User: The target is the bacterial enamine deaminase RidA: MFYKLKSYFFCNLHFFEESDKVKRINLSSEYEKSRSYSSAVVSEGGRTIWLAGHFATEETTGKSLIGDFDGQVRSVFHKLSVTLAQVDASLSDIVSMTCFITDVTNNIRFVEIRKEFFQNDKFPASALVTVSALNRPEMLIEIQAVAVSKS

The starting nanobody, numbered sequentially along its chain, is: EVQLVESGGGLVQPGGSLRLSCAASGFTFRRYVMGWFRQAPGQEREFVAWILALDGISYYSDSAKGRFTISRDNAKNTVYLQMNSLKPEDTGVYFCAKDDTRGPGGSRFASWGQGTQVTVSS

Predicted structure:
């Protein structure tokens, strides 16, 4: 009883130091890295951030992005970064995403642009899914994601 | 009160360099995307660059790529624009901007400084 309480307290102190840092492992092959994703991301510690779907049909200046797939993708990542920064997190904290596009021929462009937003080949787990439509006809992409950041 | 104060503008010869600074106050600077925009006489304000809050990732207009560098110092609440290889078409008022956009649907830079004049002489 008393030994278990002391062991638990010592483990909590040691675990507290470790829980201030997020341990993360990206399980990805060279093929998966070439397509800007990981088969899996293992995370331990930290807090989980559940992101709603993000889309962008205008730039931050109000300029229209209608018909502009590349612009919409970059603006979606911009918006994800803004949302994450409100809780002291960044794009590098994203562990998983589901990416919805409306035209399958944009799959390679999406994969290439996504590389611009993740460092050191540390890419999230991902599904890239083509759908017939999104919530508004001008939407060419929407991304829903999960992040894990330090406390 | 959000305040953005640009400095570092001036008159420069073609091919020259300038470094613009924007001192920010009245908000938690490290949590916001910051941008630089410019406006030539008789033109609409145009995007130059933005920099993400915590990621360090920057994005540039086609005209700025390779010549301009945006950076930020979150400890000093300051965003910078290093402008190299300046051309007469870079002449204009340069504005620092704070991205007020939140959530998945909206997009807007809504807070601006007064601007600093950059003139590249012919």
């Amino acid at each position: 009883m008393f030994y278990k309480l002391k062991s638990y307290f010592f483990c909590n102190l040691h675990f507290f130091e470790e829980s201030d840092k997020v341990k993360r492992i990206n399980l990805s092959s060279e093929y998966e890295k070439s397509r800007s994703y990981s088969s899996a991301v293992v995370s331990e510690g930290g807090r989980t951030i559940w992101l709603a779907g993000h889309f962008a049909t205008e730039e931050t200046t109000g300029k229209s992005l209608i018909g502009d797939f590349d612009g919409q993708v970059r603006s979606v990542f911009h918006k994800l970064s803004v949302t994450l920064a409100q809780v002291d997190a960044s794009l590098s904290d994203i562990v998983s995403m589901t990416c919805f596009i409306t035209d399958v021929t944009n799959n390679i462009r999406f994969v290439e642009i996504r590389k611009e937003f993740f460092q050191n080949d540390k890419f999230p787990a991902s599904a890239l899914v083509t759908v017939s439509a999104l919530n508004r006809p001008e939407m060419l992409i929407e991304i829903q994601a999960v992040a894990v950041s330090k406390s | 009160e959000v305040q953005l104060v640009e400095s570092g503008g001036g008159l420069v010869q073609p091919g020259g360099s300038l470094r613009l600074s924007c001192a920010a106050s009245g908000f938690t600077f490290r949590r916001y995307v910051m941008g630089w925009f410019r406006q030539a006489p008789g033109q609409e304000r145009e995007f130059v660059a933005w920099i993400l809050a915590l990621d360090g990732i920057s994005y540039y207009s086609d005209s700025a790529k390779g010549r301009f560098t945006i950076s930020r110092d979150n400890a000093k609440n300051t965003v910078y624009l290093q402008m190299n290889s300046l051309k007469p078409e870079d002449t204009g008022v340069y504005f620092c901007a704070k991205d007020d956009t939140r959530g998945p649907g909206g997009s807007r830079f809504a807070s601006w400084g007064q601007g600093t004049q950059v003139t590249v002489s012919s």

Advisor: Every structure and every effect on binding here is a computational prediction, not a measurement.

User: Does R102G make this binder stickier to the target?

Advisor: Yes, it is predicted to be stickier, and this variant becomes the parent sequence. Neither arginine nor glycine at this CDR3 position makes a lasting target contact. Elsewhere, binder Trp50, Leu52 and Leu54 gain packing against target Thr60, Phe117 and Ala85, respectively, while binder Phe109 loses its hold on target Thr60 and binder Asp55 stops packing against target Leu91. The benefit may be indirect, with glycine letting the loop settle differently.

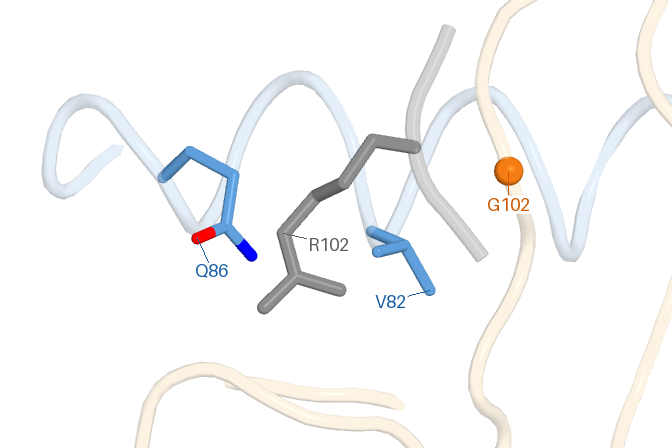
R102G near target Val82 and Gln86, with the old side chain in gray, the new residue in orange and target residues in blue. In every panel, a dashed line is a polar contact in that particular model; a bond that most other predictions lack is treated as absent in the text.

User: Does P104A strengthen how the binder holds onto the target?

Advisor: No, predicted binding stays roughly where it was, so the parent sequence is unchanged. In CDR3, Pro104 rests against target His54 and makes backbone hydrogen bonds to target Phe55 and Lys79. Alanine only grazes the surface, but binder Gly103 picks up a backbone bond to target Lys79, which may compensate.

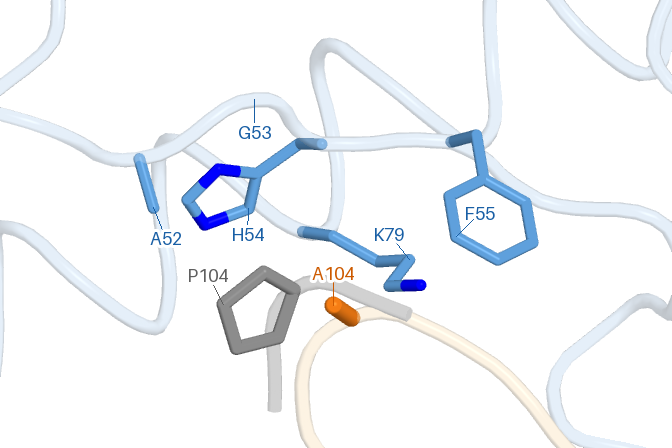
P104A beside target Gly53, His54, Phe55 and Lys79.

User: Is L54M/Y59D/R108H an upgrade over the parent sequence for binding?

Advisor: No, it's a large predicted downgrade. In the parent's CDR2, Leu54 lies against target Ala85, Asp88 and Ala89, and Tyr59 against target Arg74, His78 and Phe117. Arg108 in CDR3 hydrogen-bonds to target Ser75 and His78. The variant cannot be placed reliably on the target, and the blame cannot be divided among its three mutations.

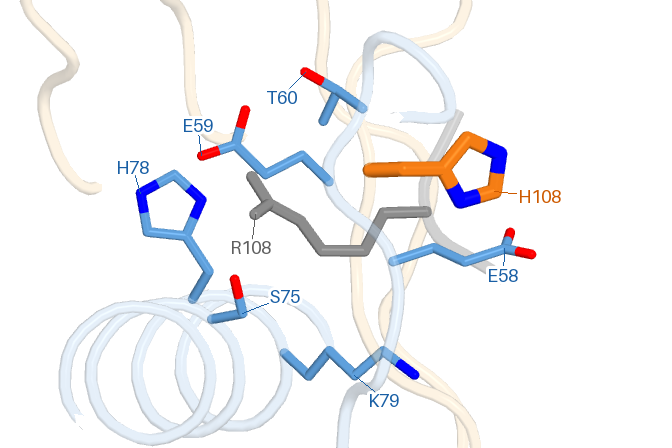
R108H overlaid on the parent's pose, near target Thr60, Ser75, His78 and Lys79.

User: Describe the change in predicted affinity resulting from R30H/R108G.

Advisor: Predicted affinity falls sharply. Arg30 in CDR1 forms a salt bridge with target Asp88, which a mostly neutral histidine is unlikely to keep. Glycine at binder position 108 removes a side chain that touches target Thr60, Ser75, His78 and Lys79. No convincing complex emerges, and either loss could be responsible.

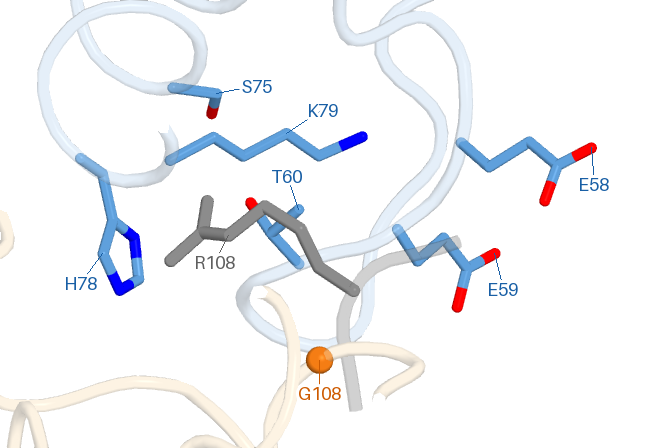
R108G with target Thr60, Ser75, His78 and Lys79.

User: Would you be able to tell me whether D55G damages the interface?

Advisor: Yes, binding is expected to suffer badly. Asp55 in CDR2 hydrogen-bonds to target Ser90 and Ser92 and to the backbone of target Leu91 and Ser92. A carboxylate suits such a cluster of hydroxyl and amide donors, whereas glycine keeps no stable contact. A new backbone bond from binder Gly103 to target Lys79 apparently cannot make up for that.

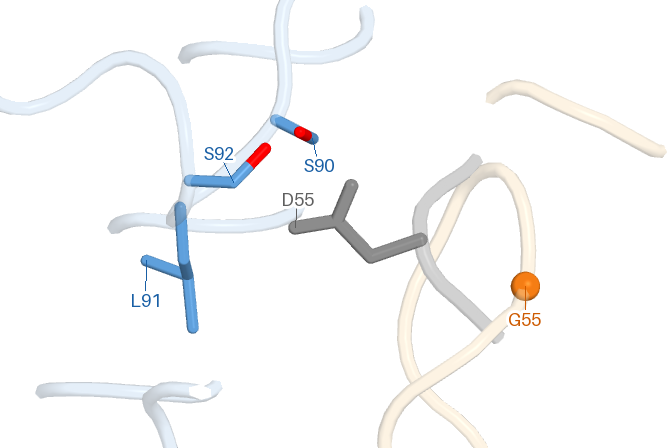
D55G beside target Ser90, Leu91 and Ser92.

User: Does I57L/G103K make the binder stickier?

Advisor: No, it is modelled as far less sticky. Ile57 in CDR2 sits against target Phe117 and Gln119, and Gly103 in CDR3 brushes target Lys79. Leucine changes the side chain's branching, and lysine may bring two positive charges together. Both explanations are tentative, since the variant has no dependable bound structure.

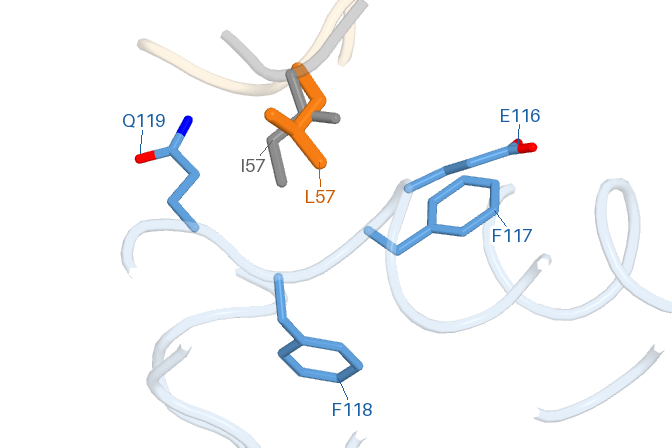
I57L near target Glu116, Phe117 and Gln119.

User: Does R108K strengthen the binder's hold?

Advisor: No, computed binding gets much weaker, and the binder's placement becomes uncertain. Lysine keeps the positive charge, so charge alone is not enough here. It probably cannot reproduce the way arginine's flat guanidinium group fits the site and hydrogen-bonds to both Ser75 and His78 on the target.

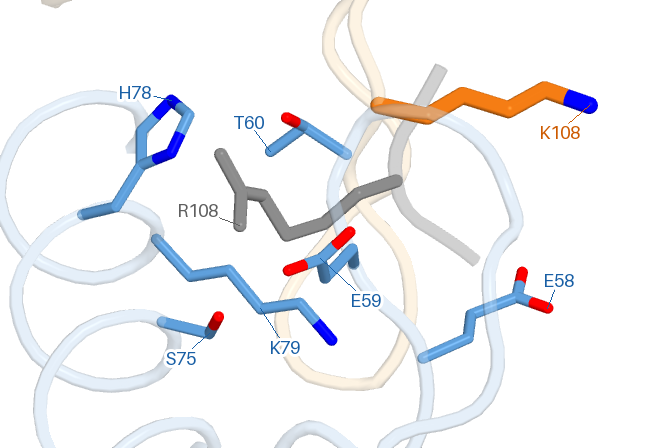
R108K among target Thr60, Ser75, His78 and Lys79.

User: Is A53Q/I57Y/G103Q an upgrade over the parent sequence?

Advisor: No, it's a steep downgrade in predicted binding. The backbone of Ala53 in CDR2 hydrogen-bonds to target Ser81, binder Ile57 meets target Phe117 and Gln119, and binder Gly103 lies by target Lys79. All three replacements are larger, so crowding is plausible, though there is no trustworthy complex to show where.

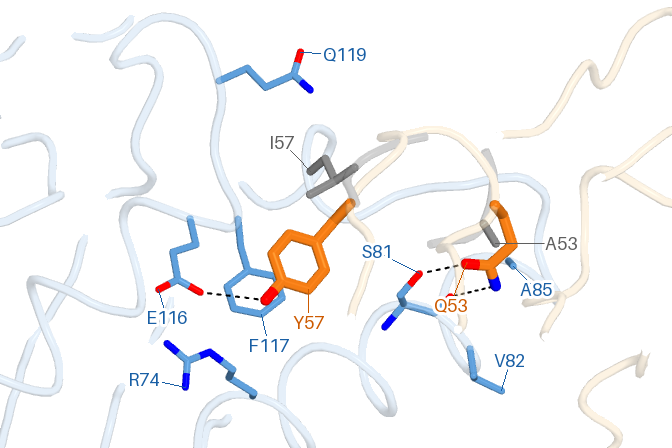
I57Y and A53Q with target Ser81, Ala85, Phe117 and Gln119.

User: Describe what P104E/R108K does to predicted affinity.

Advisor: Predicted affinity drops a long way, with no clear binding arrangement. The mutations alter CDR3 where Pro104 meets target His54 and Phe55 and where Arg108 meets target Ser75 and His78. Since R108K is very damaging alone, this says little about glutamate at 104.

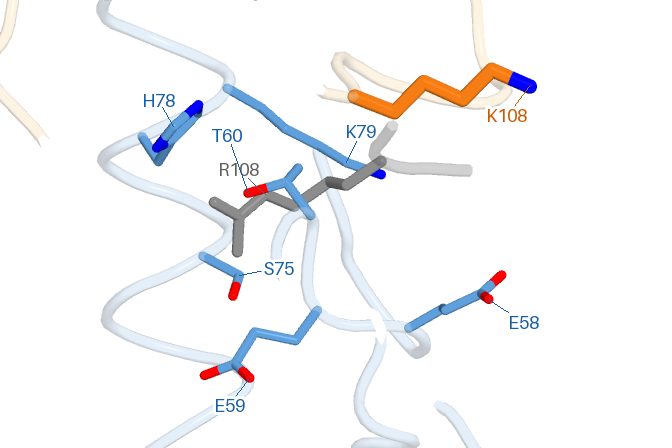
R108K near target Glu59, Thr60, Ser75 and His78.

User: Can you tell me whether L52I/L54R damages the interface?

Advisor: Yes, predicted binding suffers heavily. In CDR2, Leu52 nestles among target His78, Ser81 and Phe117, while Leu54 covers target Ala85, Asp88 and Ala89. An arginine might seem a good partner for that aspartate, yet the variant finds no settled position. Isoleucine's branching or arginine's length and charge could spoil the packing.

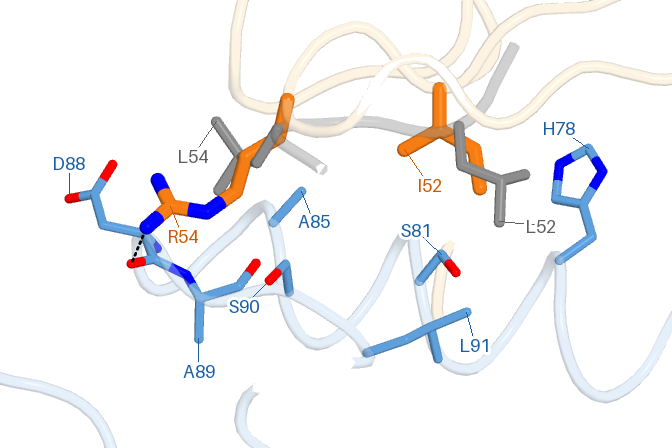
L54R and L52I with target His78, Ser81, Ala85, Asp88 and Ala89.

User: Does V33H/D99V/T101M make the binder stickier?

Advisor: No, it is predicted to be much less sticky. Val33 in CDR1 touches target Val82, while in CDR3 Asp99 hydrogen-bonds to target His78 and Thr101 leans on target Lys79. Valine's side chain cannot make that bond, and the other two mutations add bulk facing the same helix. The modelled complex is too uncertain to separate these effects.

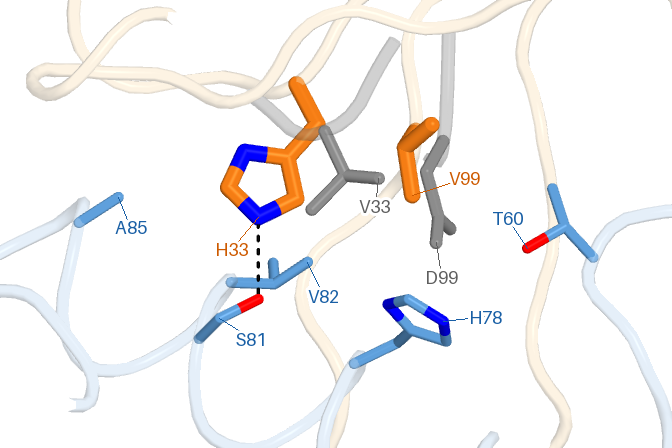
V33H and D99V facing target His78, Ser81 and Val82.

User: Does V33A/T101S/R108L strengthen how the binder holds on?

Advisor: Yes, it strengthens predicted binding and becomes the parent sequence. Binder Ala33 only skims target His78, and binder Ser101 lightly touches target Lys79 and Val82. Binder Leu108 keeps the packing against target Thr60, His78 and Lys79 but gives up arginine's hydrogen bonds, so those are not essential in this setting. Elsewhere, binder Arg31 loses contact with target Ala85, and framework Lys65 approaches the like-charged target Arg74. These contacts do not explain the gain, and no single mutation can be credited.

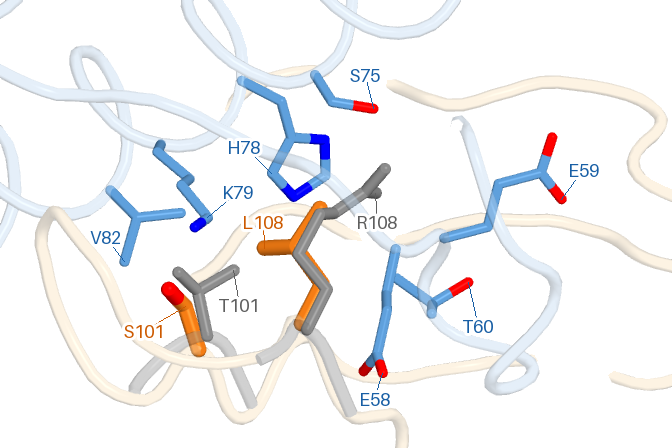
R108L and T101S with target Thr60, His78, Lys79 and Val82.

User: Is R31H/G103Q an upgrade over this parent sequence?

Advisor: No, it's a major predicted downgrade, with no reliable placement on the target. Arg31 in CDR1 makes a salt bridge to target Asp88 and a backbone hydrogen bond to target Gln86, and histidine probably forfeits the bridge. Losing binder Gly103 may matter too: every variant replacing it fares badly, though always alongside other mutations.

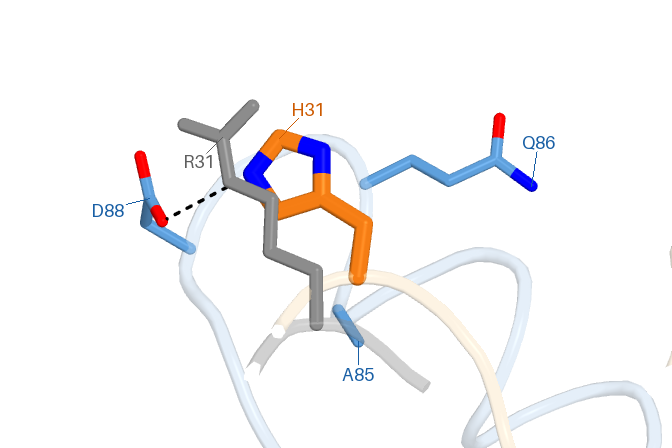
R31H near target Ala85, Gln86 and Asp88.

User: Describe the change in predicted affinity from A33K.

Advisor: Predicted affinity falls steeply. Binder Ala33 just reaches target His78, and with lysine there the complex is no longer well defined. A long, charged side chain probably lacks room against this helix, which would also fit the poor result of the variant containing V33H.

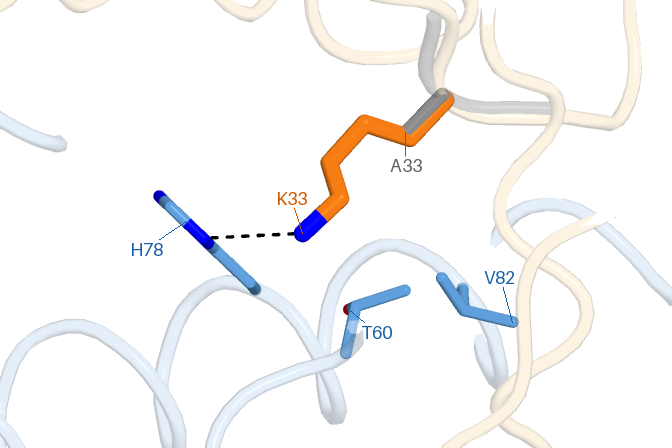
A33K with target Thr60, His78 and Val82.

User: Would you be able to tell me whether D55Q harms the interface?

Advisor: Yes, binding is expected to suffer. In this parent, Asp55 hydrogen-bonds to target Ser81 and the backbone of target Leu91, and fits against target Ser90 and Leu91. Glutamine retains only the contact with Ser90. Together with D55G, this suggests that the site prefers a short, charged hydrogen-bond acceptor.

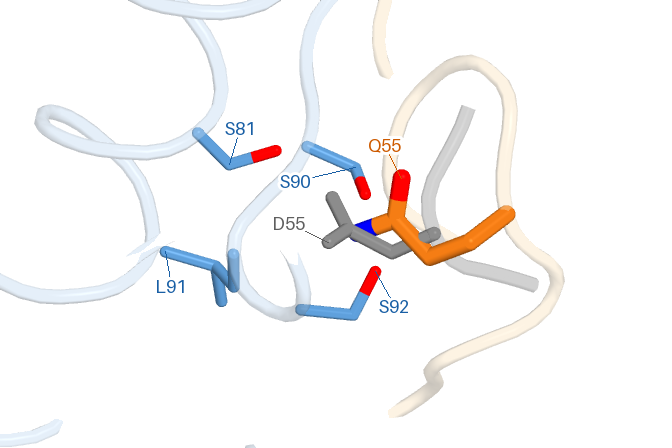
D55Q beside target Ser81, Ser90, Leu91 and Ser92.

User: Does P104A/L108R make the binder stickier?

Advisor: Yes, it is computed to be stickier, and it becomes the parent sequence. The restored Arg108 hydrogen-bonds to target Ser75 and His78 again and lies along target Glu59 and Thr60. Binder Ala104 keeps the contact with target His54 and the backbone bond to target Lys79, but not the one to target Phe55. Binder Ala33 and Ile57 also gain packing against target His78 and Leu91, respectively. The recovered hydrogen bonds may help, but neither mutation is tested alone in this background.

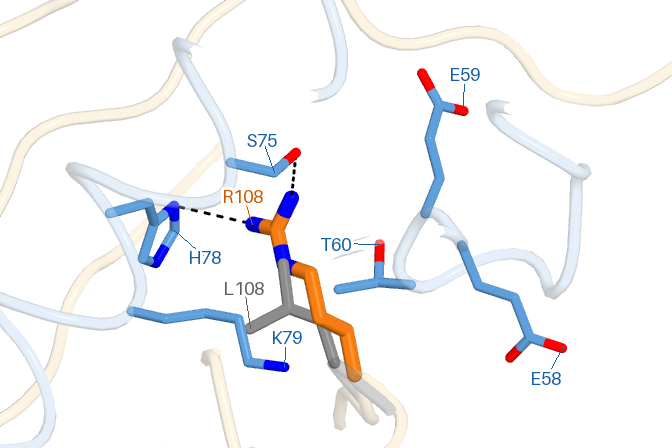
L108R with target Glu59, Thr60, Ser75 and His78.

User: Does W50Y strengthen the hold on the target?

Advisor: No, predicted binding gets far weaker. Trp50 in CDR2 spans target Thr60 and His78, linking a loop to a helix. With tyrosine, no credible bound arrangement appears. Its smaller ring probably cannot fill the same space, despite also being aromatic.

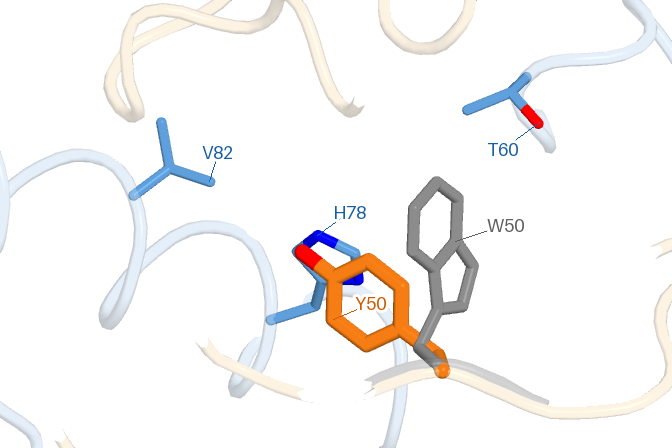
W50Y overlaid on the parent's pose, near target Thr60, His78 and Val82.

User: Is F109Y an upgrade over the parent sequence?

Advisor: No, it's a sideways move in predicted binding, so Phe109 stays. Either ring at this CDR3 position makes only glancing contact with target Thr60, so the added hydroxyl seems to offer little. Binder Arg108 loses its packing against that threonine without an evident cost.

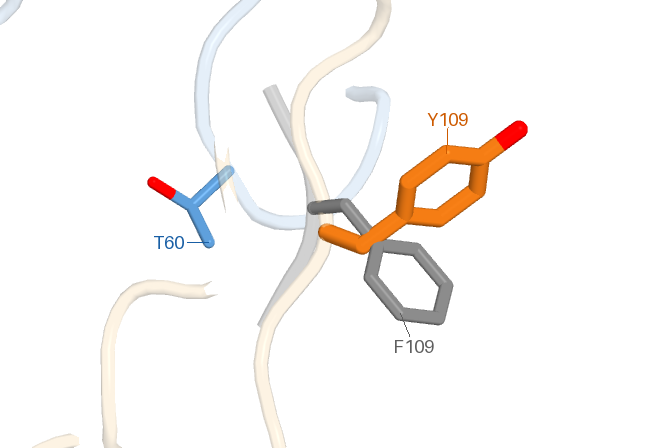
F109Y next to target Thr60.

User: Which design is best overall, and what does this target want from a binder?

Advisor: The best carries V33A/T101S/R102G/P104A: EVQLVESGGGLVQPGGSLRLSCAASGFTFRRYAMGWFRQAPGQEREFVAWILALDGISYYSDSAKGRFTISRDNAKNTVYLQMNSLKPEDTGVYFCAKDDSGGAGGSRFASWGQGTQVTVSS

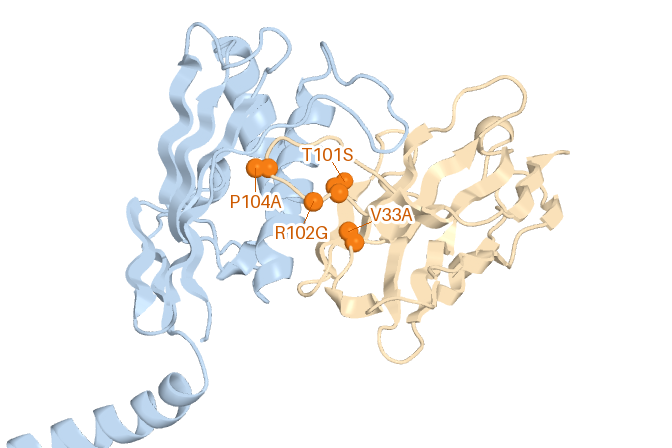
The final complex, with the target in pale blue, the binder in pale orange and side chains that differ from the start as orange spheres.

Its predicted binding is far better than the starting nanobody's, and its interface is modelled with moderate confidence.

The predictions favor a binder that surrounds target His78, with packing from binder Ala33, Trp50, Leu52 and Tyr59 and hydrogen bonds from binder Tyr59, Asp99 and Arg108. Nearby, binder Leu52, Ile57 and Tyr59 give target Phe117 a hydrophobic cover, binder Leu54 lies over target Ala85 and Ala89, and binder Arg31 pairs with target Asp88.

Single mutations give the clearest preferences on the binder: tryptophan's broad ring at 50, aspartate at 55 for the target loop around Ser90, glycine over arginine at 102, and arginine over lysine at 108, where leucine is also workable in one combination. Small residues at 33 and 101 appear to help as a pair, since they alone separate the best design from the earlier P104A variant. Position 104 accepts proline or alanine, and 109 accepts phenylalanine or tyrosine.

The predictions disfavor lysine at binder position 33, loss of the carboxylate at 55, and even the conservative-looking W50Y and R108K. They also suggest caution in replacing binder Arg31, Leu52, Leu54, Ile57, Tyr59, Asp99 or Gly103, although that evidence comes only from combined mutations.